Biochemist: The target is a TIR domain-containing protein from Chloroflexota: MGMTSVSVFISYHTETGIDYARECQRVFSEAGHSAWMWDSDRTPGALIGDEIAEKIQHCDFSLYLATCEEVELRRNGQPWERNMAWGENKVIWTLTLDSAFVLPLLGKYNYDVVSAETVAAKCREIADQLRTTMSIEKPVARPS

The starting design is a 63-residue minibinder: SLSDEEIVARVNRLADEIVEEGLDVPEALDRFIERLRREHGEPDVNFISKPLIFALIRARRRR

In silico complex, binder last:
Amino acid sequence: MGMTSVSVFISYHTETGIDYARECQRVFSEAGHSAWMWDSDRTPGALIGDEIAEKIQHCDFSLYLATCEEVELRRNGQPWERNMAWGENKVIWTLTLDSAFVLPLLGKYNYDVVSAETVAAKCREIADQLRTTMSIEKPVARPS
Amino acid sequence: SLSDEEIVARVNRLADEIVEEGLDVPEALDRFIERLRREHGEPDVNFISKPLIFALIRARRRR
């Protein structure tokens, strides 16, 4: 088993983002990576906060899906998950439906604008870049 | 101006420093970008932060 697979924690707002999360999870899984999302992967009976904290602690990076403004939305755990990922010194990659949805600190580092039609292709691009980058032992590749 | 290869090499070194010294990623990235800005002009942050994600994953697995 190669060491080129990574683990991704998918952070999303269920009511507006669950279909996007499922697409991202599918694409990363098809590429040989591990992508955890709460709605499909949670352990029945586990304390929700503890399981999420554990998955964030052990992920390689967090994928933050910004499908609405991050405001006081009911049943939105993304602010808590973001703060935990930063506390664990994790890098966050943001995929957003609108640049206006990106918090300034998240946008400072990394984000891409996607739609229902482009999110799978963007996730595949990320997954391919991860595999290629993790396989390179010497820096001879040229970006184009 | 810096070539893409030179940027990647510096980003790989930054990732190693972050892991070796236990640096806070946002603070380390801010200092790196500011240094590039002073020495080489306004950088494209997205073309730095994305390679850094990959470099950090590799560096953390090497220990």

How does it sit?

Structural biologist: The structures are models, so every effect on binding is a prediction, not a measurement. Binder helix 3 lays Ile53, Phe54 and Ile57 across target Val91, Trp93, Leu130 and Met134, flanked by salt bridges from binder Lys50 and Arg61 to target Asp112 and Asp60. Helix 2 rests against target Tyr109, and the preceding loop hydrogen-bonds to target Asn89.

Biochemist: What does Phe54Ala+Arg58Val do to the binder?

Structural biologist: Computed binding goes down sharply, leaving no reliable pose. Phe54 covers target Trp93, Gln129, Leu130 and Thr133, while Arg58 meets target Thr133 and Met134. Shortening both probably removes too much packing.

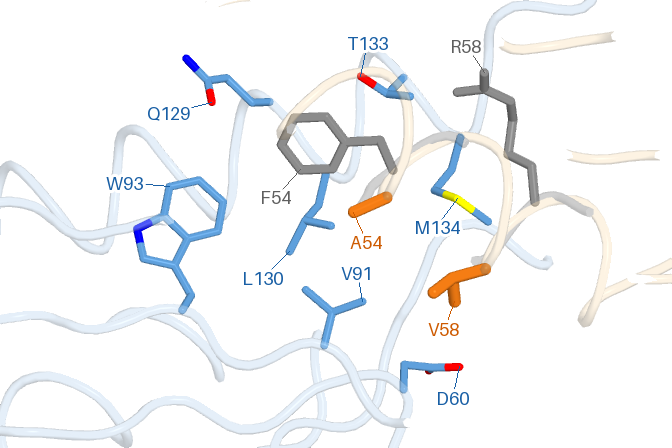
Phe54Ala+Arg58Val overlaid on the parent pose, with old side chains gray, new ones orange, and target residues including Trp93 and Met134 blue. The close-ups each come from a single predicted structure, whose polar contacts are dashed; the text follows the consensus of the predictions, so the two can differ.

Biochemist: And Val8Thr+Pro51Ala?

Structural biologist: Predicted binding is improved, making this the parent sequence, the design we build on. Thr8 gains a contact with target Pro139. Position 51 has no stable partner either way, but replacing proline may steady helix 3. Either mutation could be responsible.

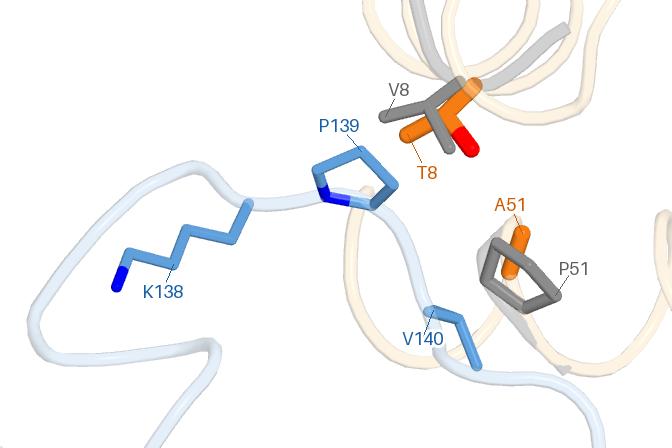
Val8Thr+Pro51Ala near target Lys138, Pro139 and Val140.

Biochemist: What about Ile18Arg+Phe47Met?

Structural biologist: It ranks far lower and cannot be placed confidently. Ile18 only grazes target Asn89, and Phe47 leans on target Arg142. Losing that ring may hurt, or arginine may disturb the binder's fold.

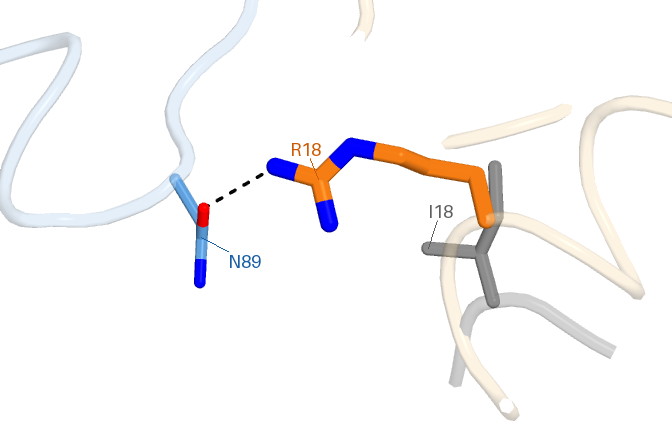
Ile18Arg near target Asn89.

Biochemist: How does Leu23Thr+Ile57Glu fare?

Structural biologist: Predicted binding is greatly reduced, with no dependable pose. Leu23 bonds to target Asn89 through its backbone, which threonine could also do. Ile57 sits against target Asp60 and Met134, where a negative charge is plausibly unwelcome.

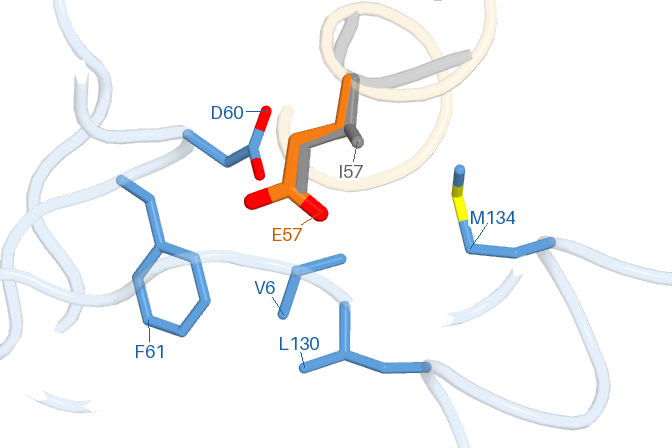
Ile57Glu overlaid on the parent pose, near target Asp60 and Met134.

Biochemist: And Phe47His+Lys50Asn?

Structural biologist: The modelled interface deteriorates badly, and placement becomes uncertain. Besides changing the ring against target Arg142, this removes a lysine that lies along target Trp93 and Asn110 and pairs with Asp112. Asparagine lacks both its reach and its charge.

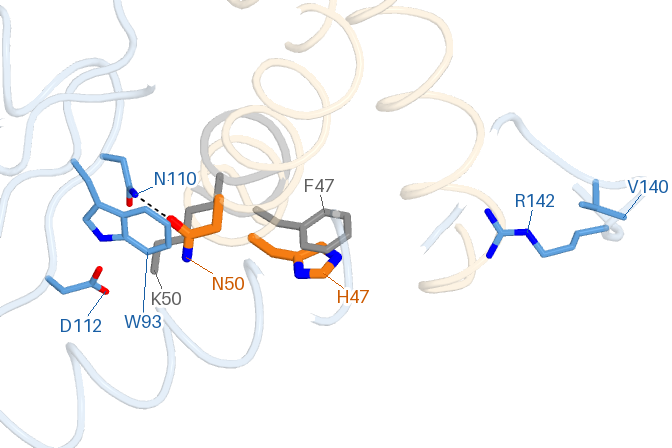
Phe47His+Lys50Asn near target Trp93, Asp112 and Arg142.

Biochemist: What happens with Ala51Ile+Ile57Phe?

Structural biologist: Computed binding drops steeply, without a convincing pose. Ala51 has no regular target contact, whereas the space Ile57 fills beside target Asp60 and Met134 may be too tight for a ring.

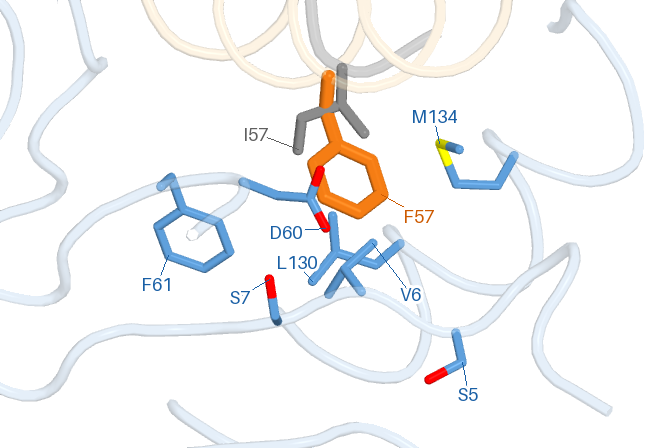
Ile57Phe overlaid on the parent pose, near target Val6, Asp60 and Met134.

Biochemist: And Leu23Asn+Ile53Val?

Structural biologist: Predicted binding is essentially unchanged, so the parent sequence stays. Asn23 keeps the backbone bond to target Asn89. Val53 still touches target Val91 and trades Trp93 for Phe61, suggesting some latitude in hydrophobic size.

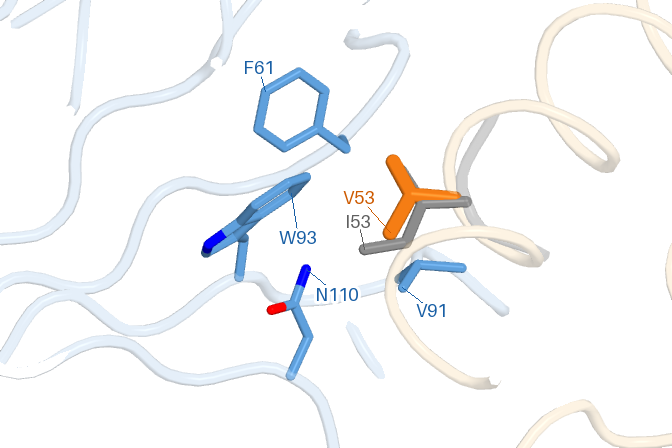
Ile53Val near target Phe61, Val91 and Trp93.

Biochemist: What about Ile33Phe+Arg58Ala?

Structural biologist: This ranks higher and becomes the parent sequence. Unlike isoleucine, Phe33 reaches target Tyr109, which also gains a hydrogen bond from binder Asp30 and packing from Val45. Binder Ala51 picks up target Val140. Ala58 gives up target Thr133 and only brushes Met134, so the gains around the tyrosine may outweigh that loss.

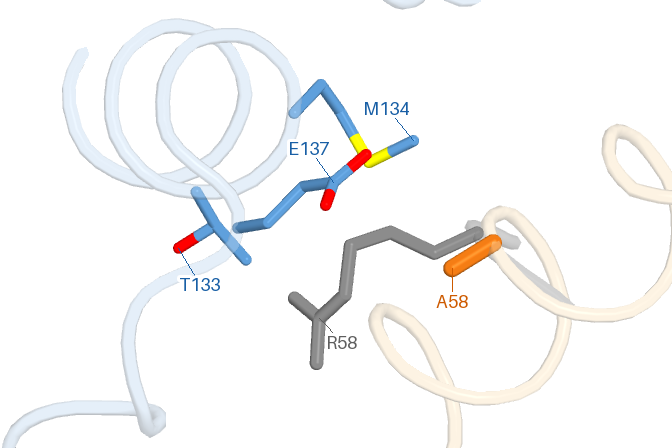
Arg58Ala near target Thr133 and Met134.

Biochemist: And Pro26Lys alone?

Structural biologist: Computed binding goes up, and the mutation is kept. Proline hardly reaches target Tyr109, whereas lysine lies against both it and target Trp86. Its long hydrocarbon stem probably suits those rings, although binder Ala51 loses target Val140.

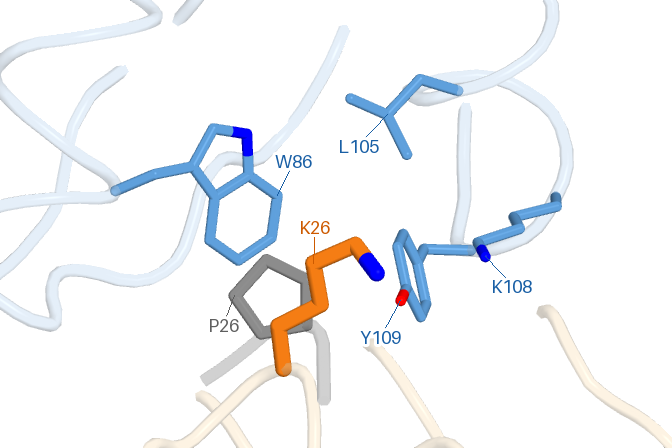
Pro26Lys near target Trp86, Lys108 and Tyr109.

Biochemist: What does Arg37Lys do?

Structural biologist: It ranks about level and is not adopted. Both side chains are positive, and neither consistently reaches the target.

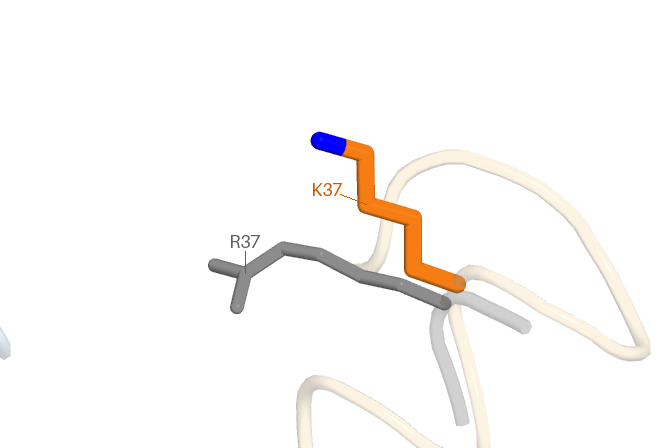
Arg37Lys, with no target residue close enough to draw.

Biochemist: How about Glu21Lys+Ala58Arg?

Structural biologist: The modelled interface improves, giving a new parent sequence. Restored Arg58 packs against target Met134, while position 21 remains off the interface. Binder Asn46 and Ser49 gain hydrogen bonds to target Tyr109 and Asn110, though binder Val45 and Arg61 lose contacts and Arg60 nears the like-charged target Lys90. Neither mutation can take sole credit.

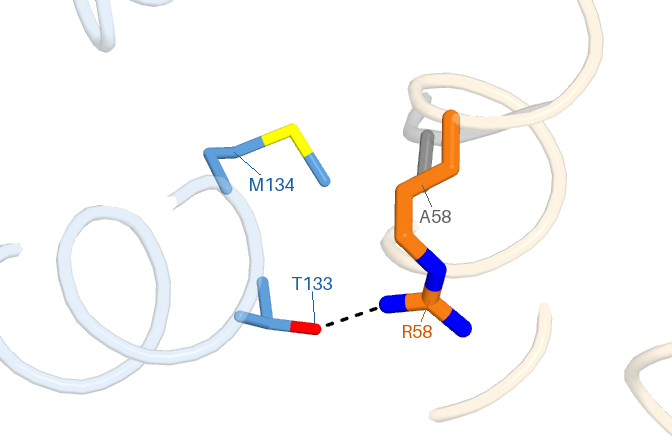
Ala58Arg near target Thr133 and Met134.

Biochemist: And Val45Ser+Phe54His?

Structural biologist: The pair is predicted to impair binding severely, and no trustworthy pose emerges. Val45 only skims target Lys108 and Tyr109. Histidine, smaller and more polar than Phe54, may be a poor match for target Trp93 and Leu130.

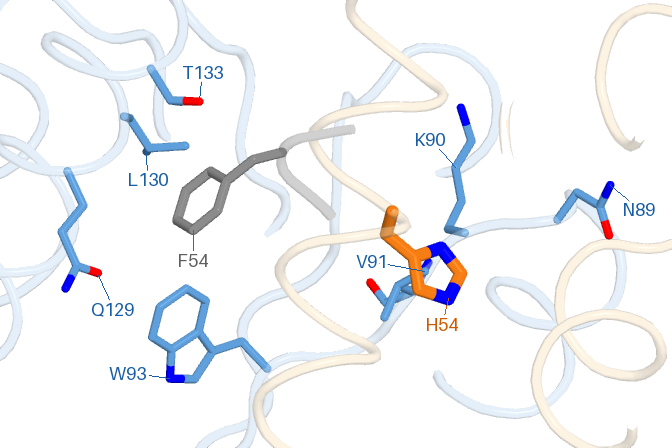
Phe54His overlaid on the parent pose, near target Trp93 and Leu130.

Biochemist: What about Asp30Tyr+Phe54Leu?

Structural biologist: Predicted binding is much reduced. Tyr30 loses aspartate's salt bridge to target Lys108 and its hydrogen bond to Tyr109. Leu54 keeps target Gln129 and Leu130 but loses Trp93 and Thr133. Both patches suffer, so I cannot apportion the cost.

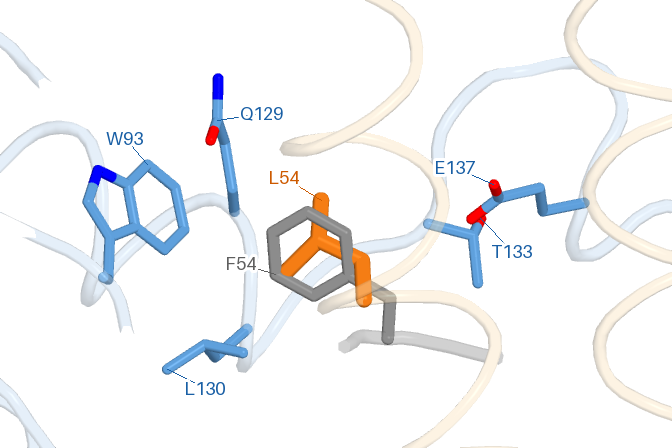
Phe54Leu near target Trp93, Gln129, Leu130 and Thr133.

Biochemist: And Leu23Ser+Ile57Tyr?

Structural biologist: That variant ranks far lower, with its position unresolved. Serine could still offer the backbone bond to target Asn89, so I suspect tyrosine crowds the site Ile57 occupies among target Val6, Asp60 and Met134.

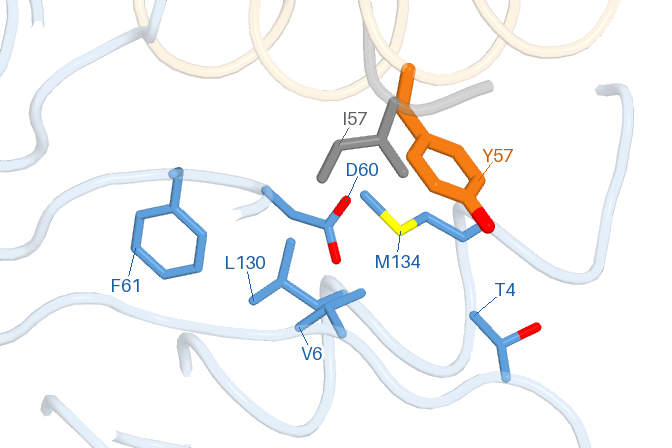
Ile57Tyr overlaid on the parent pose, near target Val6, Asp60 and Met134.

Biochemist: How does Leu29Lys+Lys50Leu do?

Structural biologist: Computed binding goes down a long way. Position 29 still touches target Tyr109, but hydrogen bonds to that residue from binder Asp30 and Asn46 disappear. Leu50 shifts to target Ile126 and Val140, which apparently cannot replace Trp93, Asn110 and the Asp112 salt bridge.

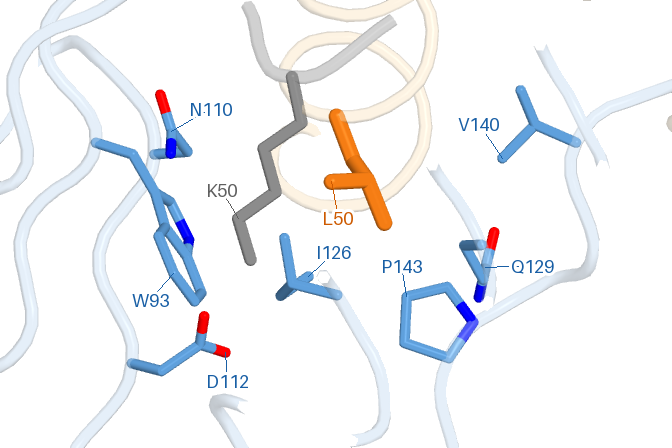
Lys50Leu near target Trp93, Asp112, Ile126 and Val140.

Biochemist: And Lys50Arg?

Structural biologist: It is predicted to impair binding strongly. Arginine keeps lysine's partners and adds a hydrogen bond to target Asn110, so its contacts do not readily explain the drop. It does approach positive target Lys122, and binder Asn46 and Ser49 lose hydrogen bonds to target Tyr109 and Asn110. Perhaps the broader tip disturbs that network.

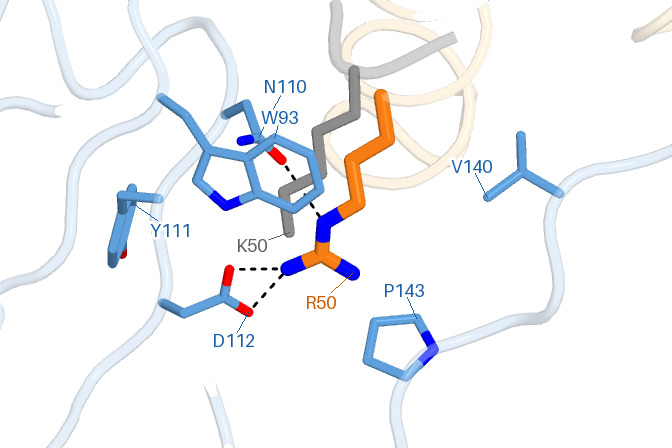
Lys50Arg near target Trp93, Asn110 and Asp112.

Biochemist: Which design comes out best overall?

Structural biologist: The one carrying Val8Thr+Glu21Lys+Pro26Lys+Ile33Phe+Pro51Ala, with Arg58 restored. It ranks far higher than the start, with a confidently predicted interface: SLSDEEITARVNRLADEIVEKGLDVKEALDRFFERLRREHGEPDVNFISKALIFALIRARRRR

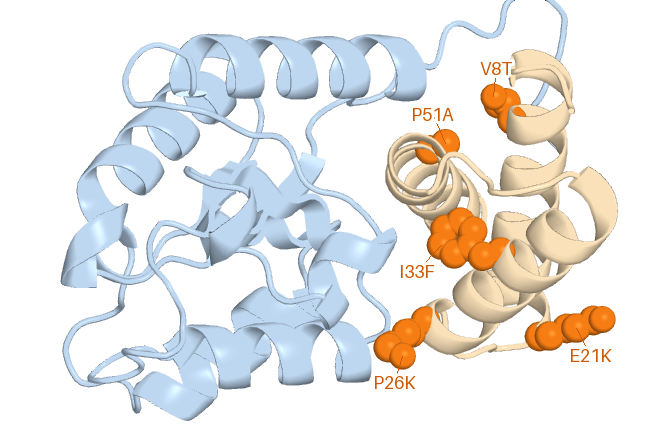
The final complex, with the target pale blue, the binder pale orange, and side chains differing from the start as orange spheres.

Biochemist: So what does this target want from a binder?

Structural biologist: The predictions favor a hydrophobic stripe on helix 3: isoleucine or valine at 53, phenylalanine at 54 against target Trp93 and Leu130, and isoleucine at 57, with Arg58 alongside on target Met134. At its edges, binder Lys50 and Arg61 pair with target Asp112 and Asp60.

They also favor surrounding target Tyr109 with binder Lys26, Leu29, Asp30 and Phe33, the long lysine reaching target Trp86 and the aspartate pairing with target Lys108. Binder Asn46 and Ser49 add hydrogen bonds nearby, while the backbone at 23 and 25 holds target Asn89.

They disfavor replacing Lys50, even with arginine. Smaller or polar residues at 54 and acidic or aromatic ones at 57 also look worth avoiding, though that evidence comes entirely from paired mutations.